# A nanobody against a CENP-V/GFA domain-containing protein

The site on this CENP-V/GFA domain-containing protein posed a mixed chemical problem. Nonpolar side chains lay among charged loops and exposed backbone, so a binder had to cover greasy surface without stranding polar groups away from water. All structures and binding effects described here were inferred by computation, not observed.

Target sequence: MATAHYHGSCQCGSVSFEVDADLDHTVICNCSRCKRLGSTLAFAPREKFTLLSGEDKLSEYLFNKHKIHHFFCSTCGIESFAYADGPDGTPMVAVNANCLDGVDPRALKSQAFDGAAA

Starting nanobody: QVQLVESGGGSVQAGGSLRLSCAASGSISSFYLIGWYRQAPGKQRELVAAILFGILKFYADFVKGRFTISRDNAKNTVYLQMNSLKPEDTAVYYCKAIRFLDTPGDDEATYWGQGTQVTVSS

Here is the predicted structure of the unmutated complex.
């Protein structure tokens, strides 16, 4: 699939967003956080991401000195997206494809990333 | 400890090609970032190309389609194919890798290779 426009949200709907993303290139990570979330990550430049509602419902989780800012809904607990910078300094977003409308994440050809190797 | 060893540098005429290799002492499938930076005399080290999460490829604007980054997970090696080389590509090319530490209080480990010289003559 090429880059397409998607709407997404947490489970309760309080946090909602839109993003242009290429779902042909998604990641499943086995690190301690990602394995518990069961998330499938799709990446986009942050300029292609728009938070539509729920900014006041977001809680942030980060691991001191960590470059990735994980956001989850304070009502339903779902992590819909995370912010990070690319190696060139470009602001980026990783969206949880499980949160995208009309997308079956089990149908995606996701790349496994070994985030637990340390 | 991860060690990164670059090879494939050398001297070539403008318009020529070189293929750089970066061999890692461990699995490259765990690196959040692995890629290439370069430093010319009197300039700051700059991104050339990188792979994030094993799938996202980034290239600096000056590459303009001339370089291709790729990886071979079985050999724990990342490559930079450099075509249509110009004298301004003359620099030391460094392999860089970043691994996130998967613990509470998370930190990251950054690894650099020793560099390989690329010289492009007009």

Numbering is sequential along each chain, not by an antibody scheme. Residues belong to the binder unless marked as the target's. Each mutant was compared with the parent sequence, the best design up to that point.

## The target's loops and C-terminal tail

Applied to the starting binder, S29V and D106S were predicted to benefit binding. In CDR1, V29 kept the backbone hydrogen bond to target D114. In CDR3, D106 had contacted target F63 and hydrogen-bonded to target H66, whereas S106 only brushed target F63, N64 and K65. However, the L101 backbone gained a hydrogen bond to target N64, and P104 settled against target F63, suggesting that the loop had found a better fit. Both substitutions entered the parent sequence.

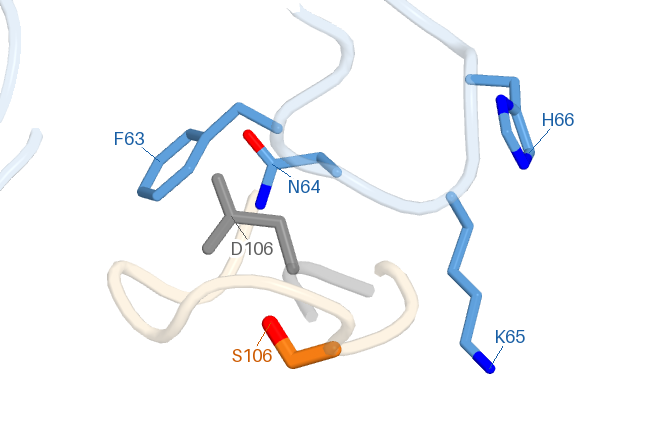
D106S beside target F63, N64, K65 and H66, with the old side chain gray, the new one orange and target residues blue. Here and below, any dashes link polar atoms that lie close in one sampled model; the text counts only contacts that most of the models share.

F58L with T103F seemed, in the model, to hurt binding badly. The CDR2 ring of F58 had covered target G86, P87, D88 and M92, but leucine reached only P87. Position 103 in CDR3 remained marginal, and CDR1 lost its contacts with target D114. Despite gains elsewhere, the shrunken footprint on the proline loop was a plausible cost.

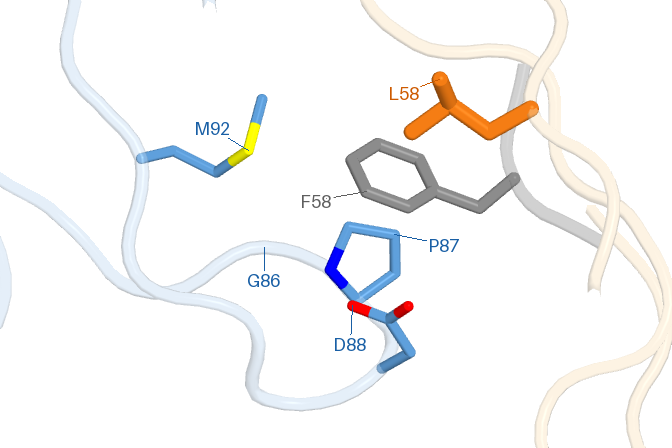
F58L beside target G86, P87, D88 and M92.

For the mutant carrying A50G and R99N, predicted association was strongly disfavored relative to the parent sequence. Glycine gave up a faint CDR2 contact with target P87, while N99 in CDR3 still met target A118. I55 lost target F43, and D102 lost target A116. The small local changes did not explain so large a drop.

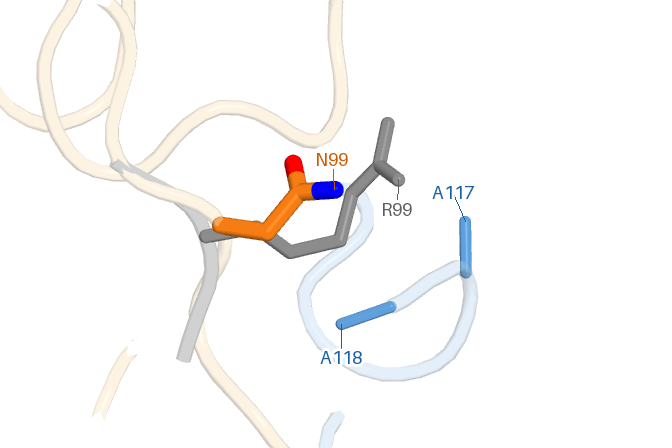
R99N beside target A117 and A118.

S30W and L52Y together were predicted to be highly detrimental. W30 in CDR1 added target A117 to the existing D114 contact. Y52 in CDR2 kept target P87, reached G86 and hydrogen-bonded to the D85 backbone, while F58 lost target G86. The bulkier rings may have crowded their neighbors, but the mostly richer contacts offered no clear explanation.

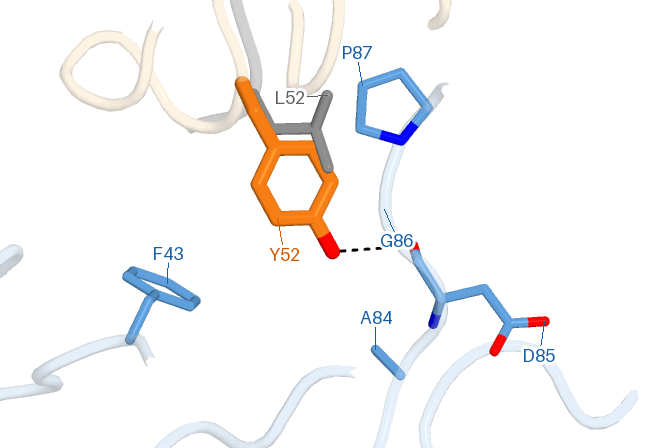
L52Y near target F43, A84, D85, G86 and P87.

## The backbone edge and the hydrophobic patch

V29N with F100L appeared to help computed binding. N29 retained the backbone bond to target D114 and added a hydrogen bond to the target A112 backbone, which valine's side chain could not offer. L100 in CDR3 contacted target N64, K67 and I68, just as phenylalanine had. The new bond was a likely contributor, though not isolated, and both substitutions were carried forward.

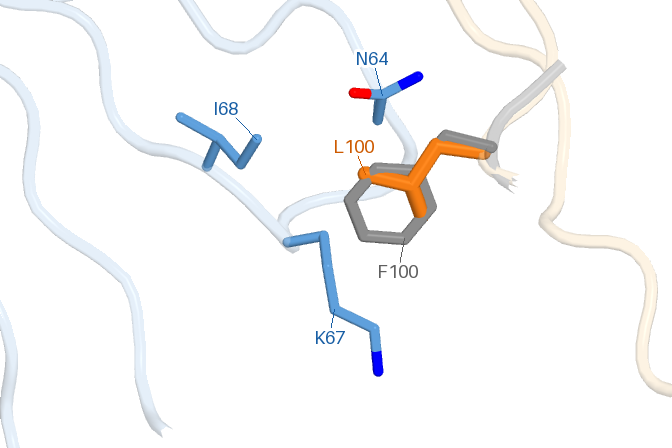
F100L beside target N64, K67 and I68.

With N29S and I55G, modelled association fell far below that of the parent sequence. S29 lost the hydrogen bonds to target A112 and D114. In CDR2, I55 had spread across target H25, T26, V27, F43 and Q111, whereas glycine merely grazed Q111. New contacts around target D85 and P87 apparently could not replace these polar and nonpolar anchors.

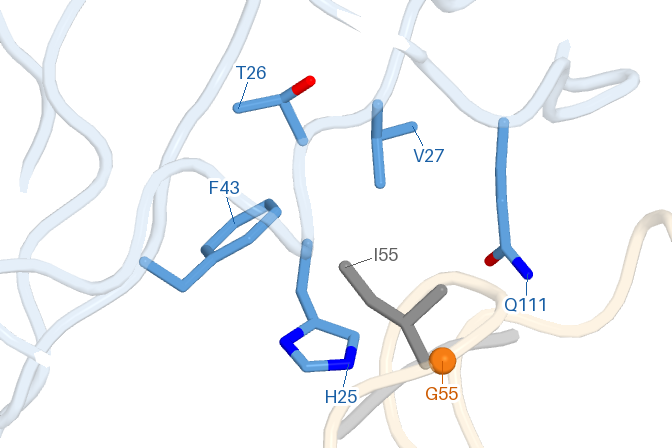
I55G beside target H25, T26, V27, F43 and Q111.

Applied next, F53I and T103V were predicted to be beneficial. I53 in CDR2 kept target F43 and F113 and also reached target V27, so its branched shape may have suited this hydrophobic patch better than a flat ring. V103, like threonine, stayed at the fringe near target F63. Both substitutions joined the parent sequence.

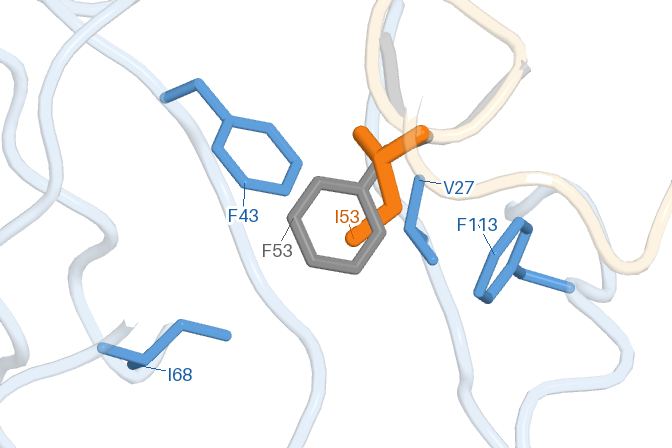
F53I near target V27, F43, I68 and F113.

## CDR3 and the neighboring contacts

L100K with E108P seemed very harmful to modelled binding. K100 lost leucine's contacts with target K67 and I68, only skimming target N64, G115 and A117. P108 abolished the salt bridge to target K67, and several CDR2 contacts also disappeared. Adding positive charge while removing negative charge probably suited this lysine-bearing loop poorly.

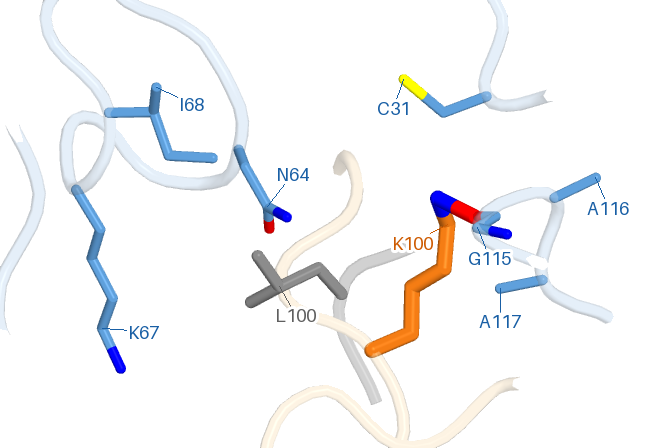
L100K near target N64, K67, I68, G115 and A117.

For the binder carrying L101V and P104M, association was computed to be heavily disfavored. V101 kept its backbone bond to target N64 but no longer reached target A118, and M104 had little of proline's contact with target F63. The G54 backbone bond to target Q111 also vanished. Proline's rigidity may have helped hold CDR3 in shape.

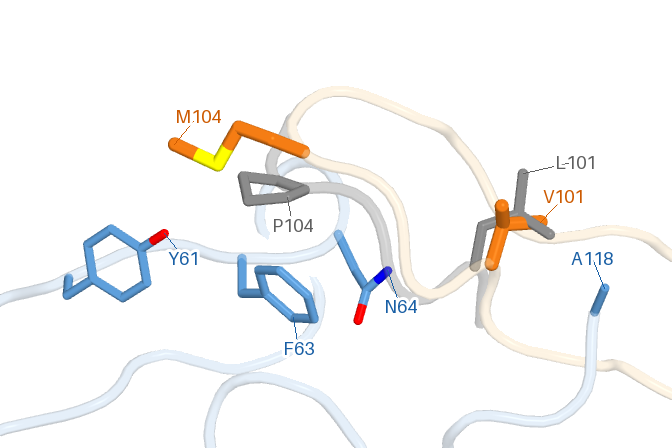
L101V and P104M near target Y61, F63, N64 and A118.

N29S and I55G, now applied to the parent sequence containing I53 and V103, were predicted to be detrimental, though less severely than before. S29 kept the backbone bond to target D114 this time but again lacked the bond to target A112. G55 made no lasting contact, consistent with a need for a side chain there.

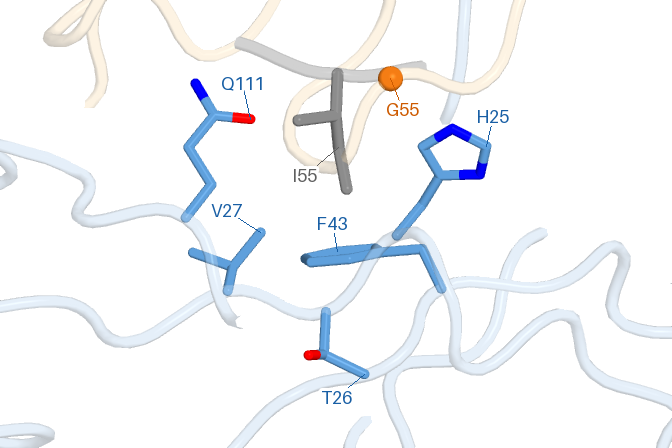
I55G with target H25, T26, V27, F43 and Q111.

R99P with S106Y appeared to damage predicted binding greatly. P99 lost target A118. In the parent sequence, S106 had by now formed hydrogen bonds to target N64 and the K65 backbone, but tyrosine only brushed K65. The ring may have been too large to let the loop approach, and proline may have distorted its base.

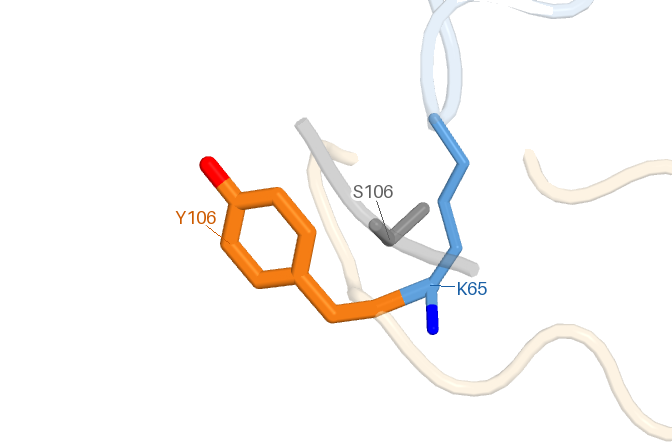
S106Y beside target K65, with the old binder laid onto the new pose.

For the mutant with L100F and D102K, computed association was far weaker than for the parent sequence. D102 had hydrogen-bonded to both the side chain and backbone of target S32 and contacted target C31 and A116. Lysine, whose side chain cannot accept such bonds, met only target A118. F100 lost target K67 and I68, and backbone bonds from L101 and S106 disappeared. Since phenylalanine had fitted in earlier designs, D102K was the likelier cause.

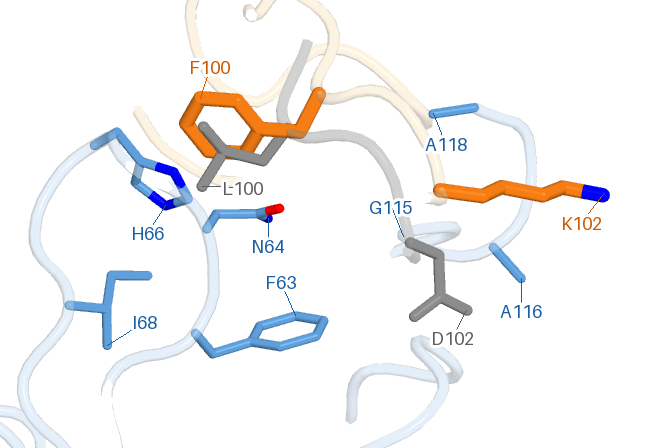
D102K and L100F near target F63, N64, I68, A116 and A118.

Together, S30D and S106K were predicted to be strongly detrimental. D30 reached target A117 but placed a negative charge close to target D114. K106 lost serine's hydrogen bonds and brought a positive charge toward target K65, while L100 slipped off target K67 and I68. Repulsion at either position could have contributed.

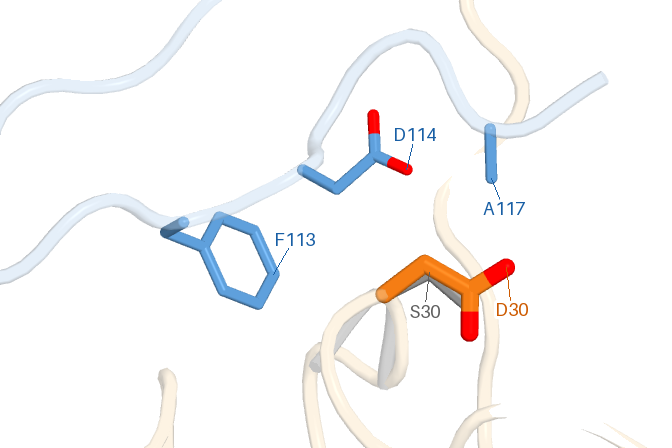
S30D beside target F113, D114 and A117.

## The target strand from Q111 to F113

N29S with I53L seemed to hurt binding in the model. S29 again lacked the bond to target A112, while L53 retained target F43 and F113 but lost V27. Isoleucine and leucine are isomers, so that lost contact pointed to branching rather than size, although either substitution could have caused the decline.

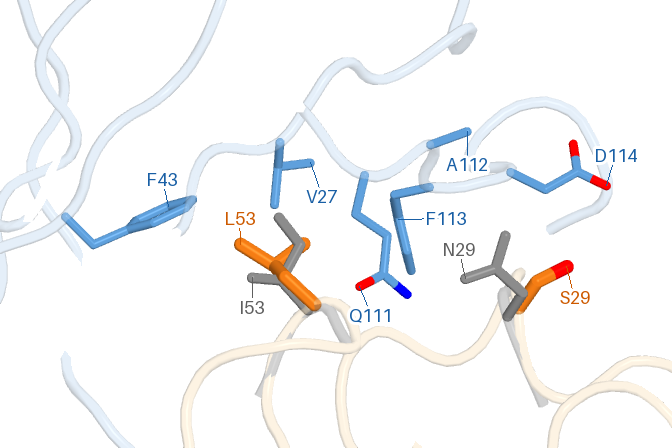
I53L and N29S near target V27, F43, A112, F113 and D114.

For the binder carrying F31Y and I55W, predicted association was disfavored. Position 31 in CDR1 only grazed target F113 with either ring. Of isoleucine's partners, W55 kept only target H25, and G54 lost its bond to target Q111. Together with the glycine mutants, this suggested that position 55 needed an intermediate size.

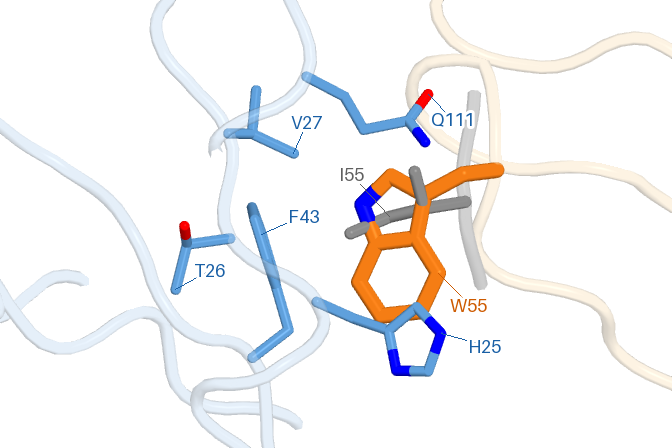
I55W beside target H25, T26, V27, F43 and Q111.

G54L and G105Q were predicted to be roughly neutral. L54 traded the backbone bond to target Q111 for contact with target Q111 and F113, while Q105 in CDR3 lost a faint touch on target K65. N29 also lost its bond to target A112. Gains and losses may have cancelled, and the parent sequence was retained.

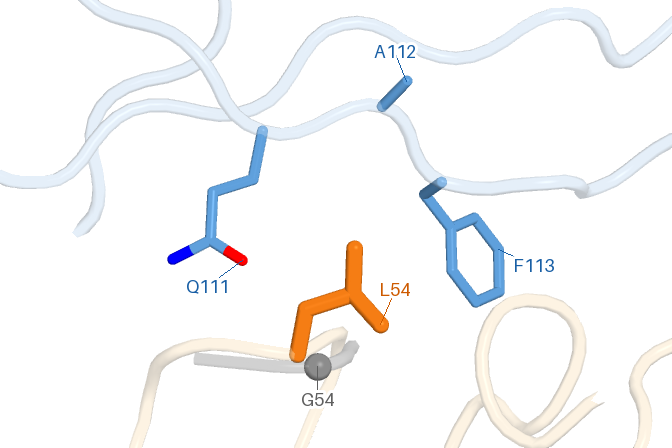
G54L beside target Q111, A112 and F113.

## What the target asked of a binder

The best design carried S29N, F53I, F100L, T103V and D106S, and was predicted to bind far better than the starting nanobody.

Final sequence: QVQLVESGGGSVQAGGSLRLSCAASGSINSFYLIGWYRQAPGKQRELVAAILIGILKFYADFVKGRFTISRDNAKNTVYLQMNSLKPEDTAVYYCKAIRLLDVPGSDEATYWGQGTQVTVSS

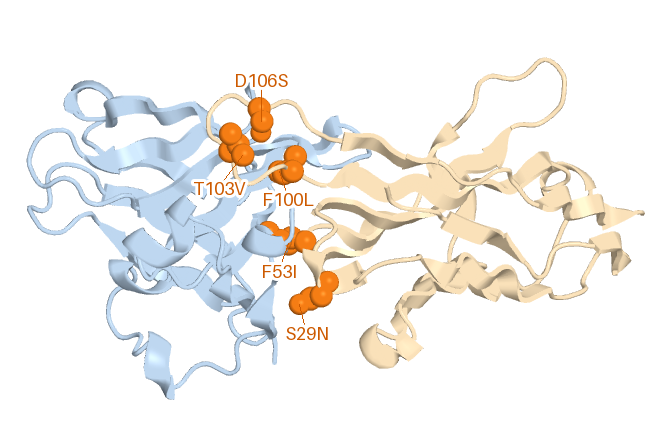
The final complex, with the target pale blue, the binder pale orange and side chains differing from the start shown as orange spheres.

Because substitutions came in pairs, individual preferences remained inferences. In CDR2, the predictions favored isoleucines at 53 and 55 over the target's V27 and F43 patch, with L52 and aromatic F58 against the target's P87 loop. In CDR1, they favored asparagine at 29 to bond with the target backbone, and a small, uncharged residue at 30.

In CDR3, they favored leucines at 100 and 101, proline at 104 and a small serine at 106 along the target's F63 to I68 stretch. Acidic side chains suited 102, bonded to target S32, and 108, paired with target K67. The predictions argued against like charges near target D114, K65 or K67, bulky rings at 30, 52, 55 or 106, and stripping the side chain from 55.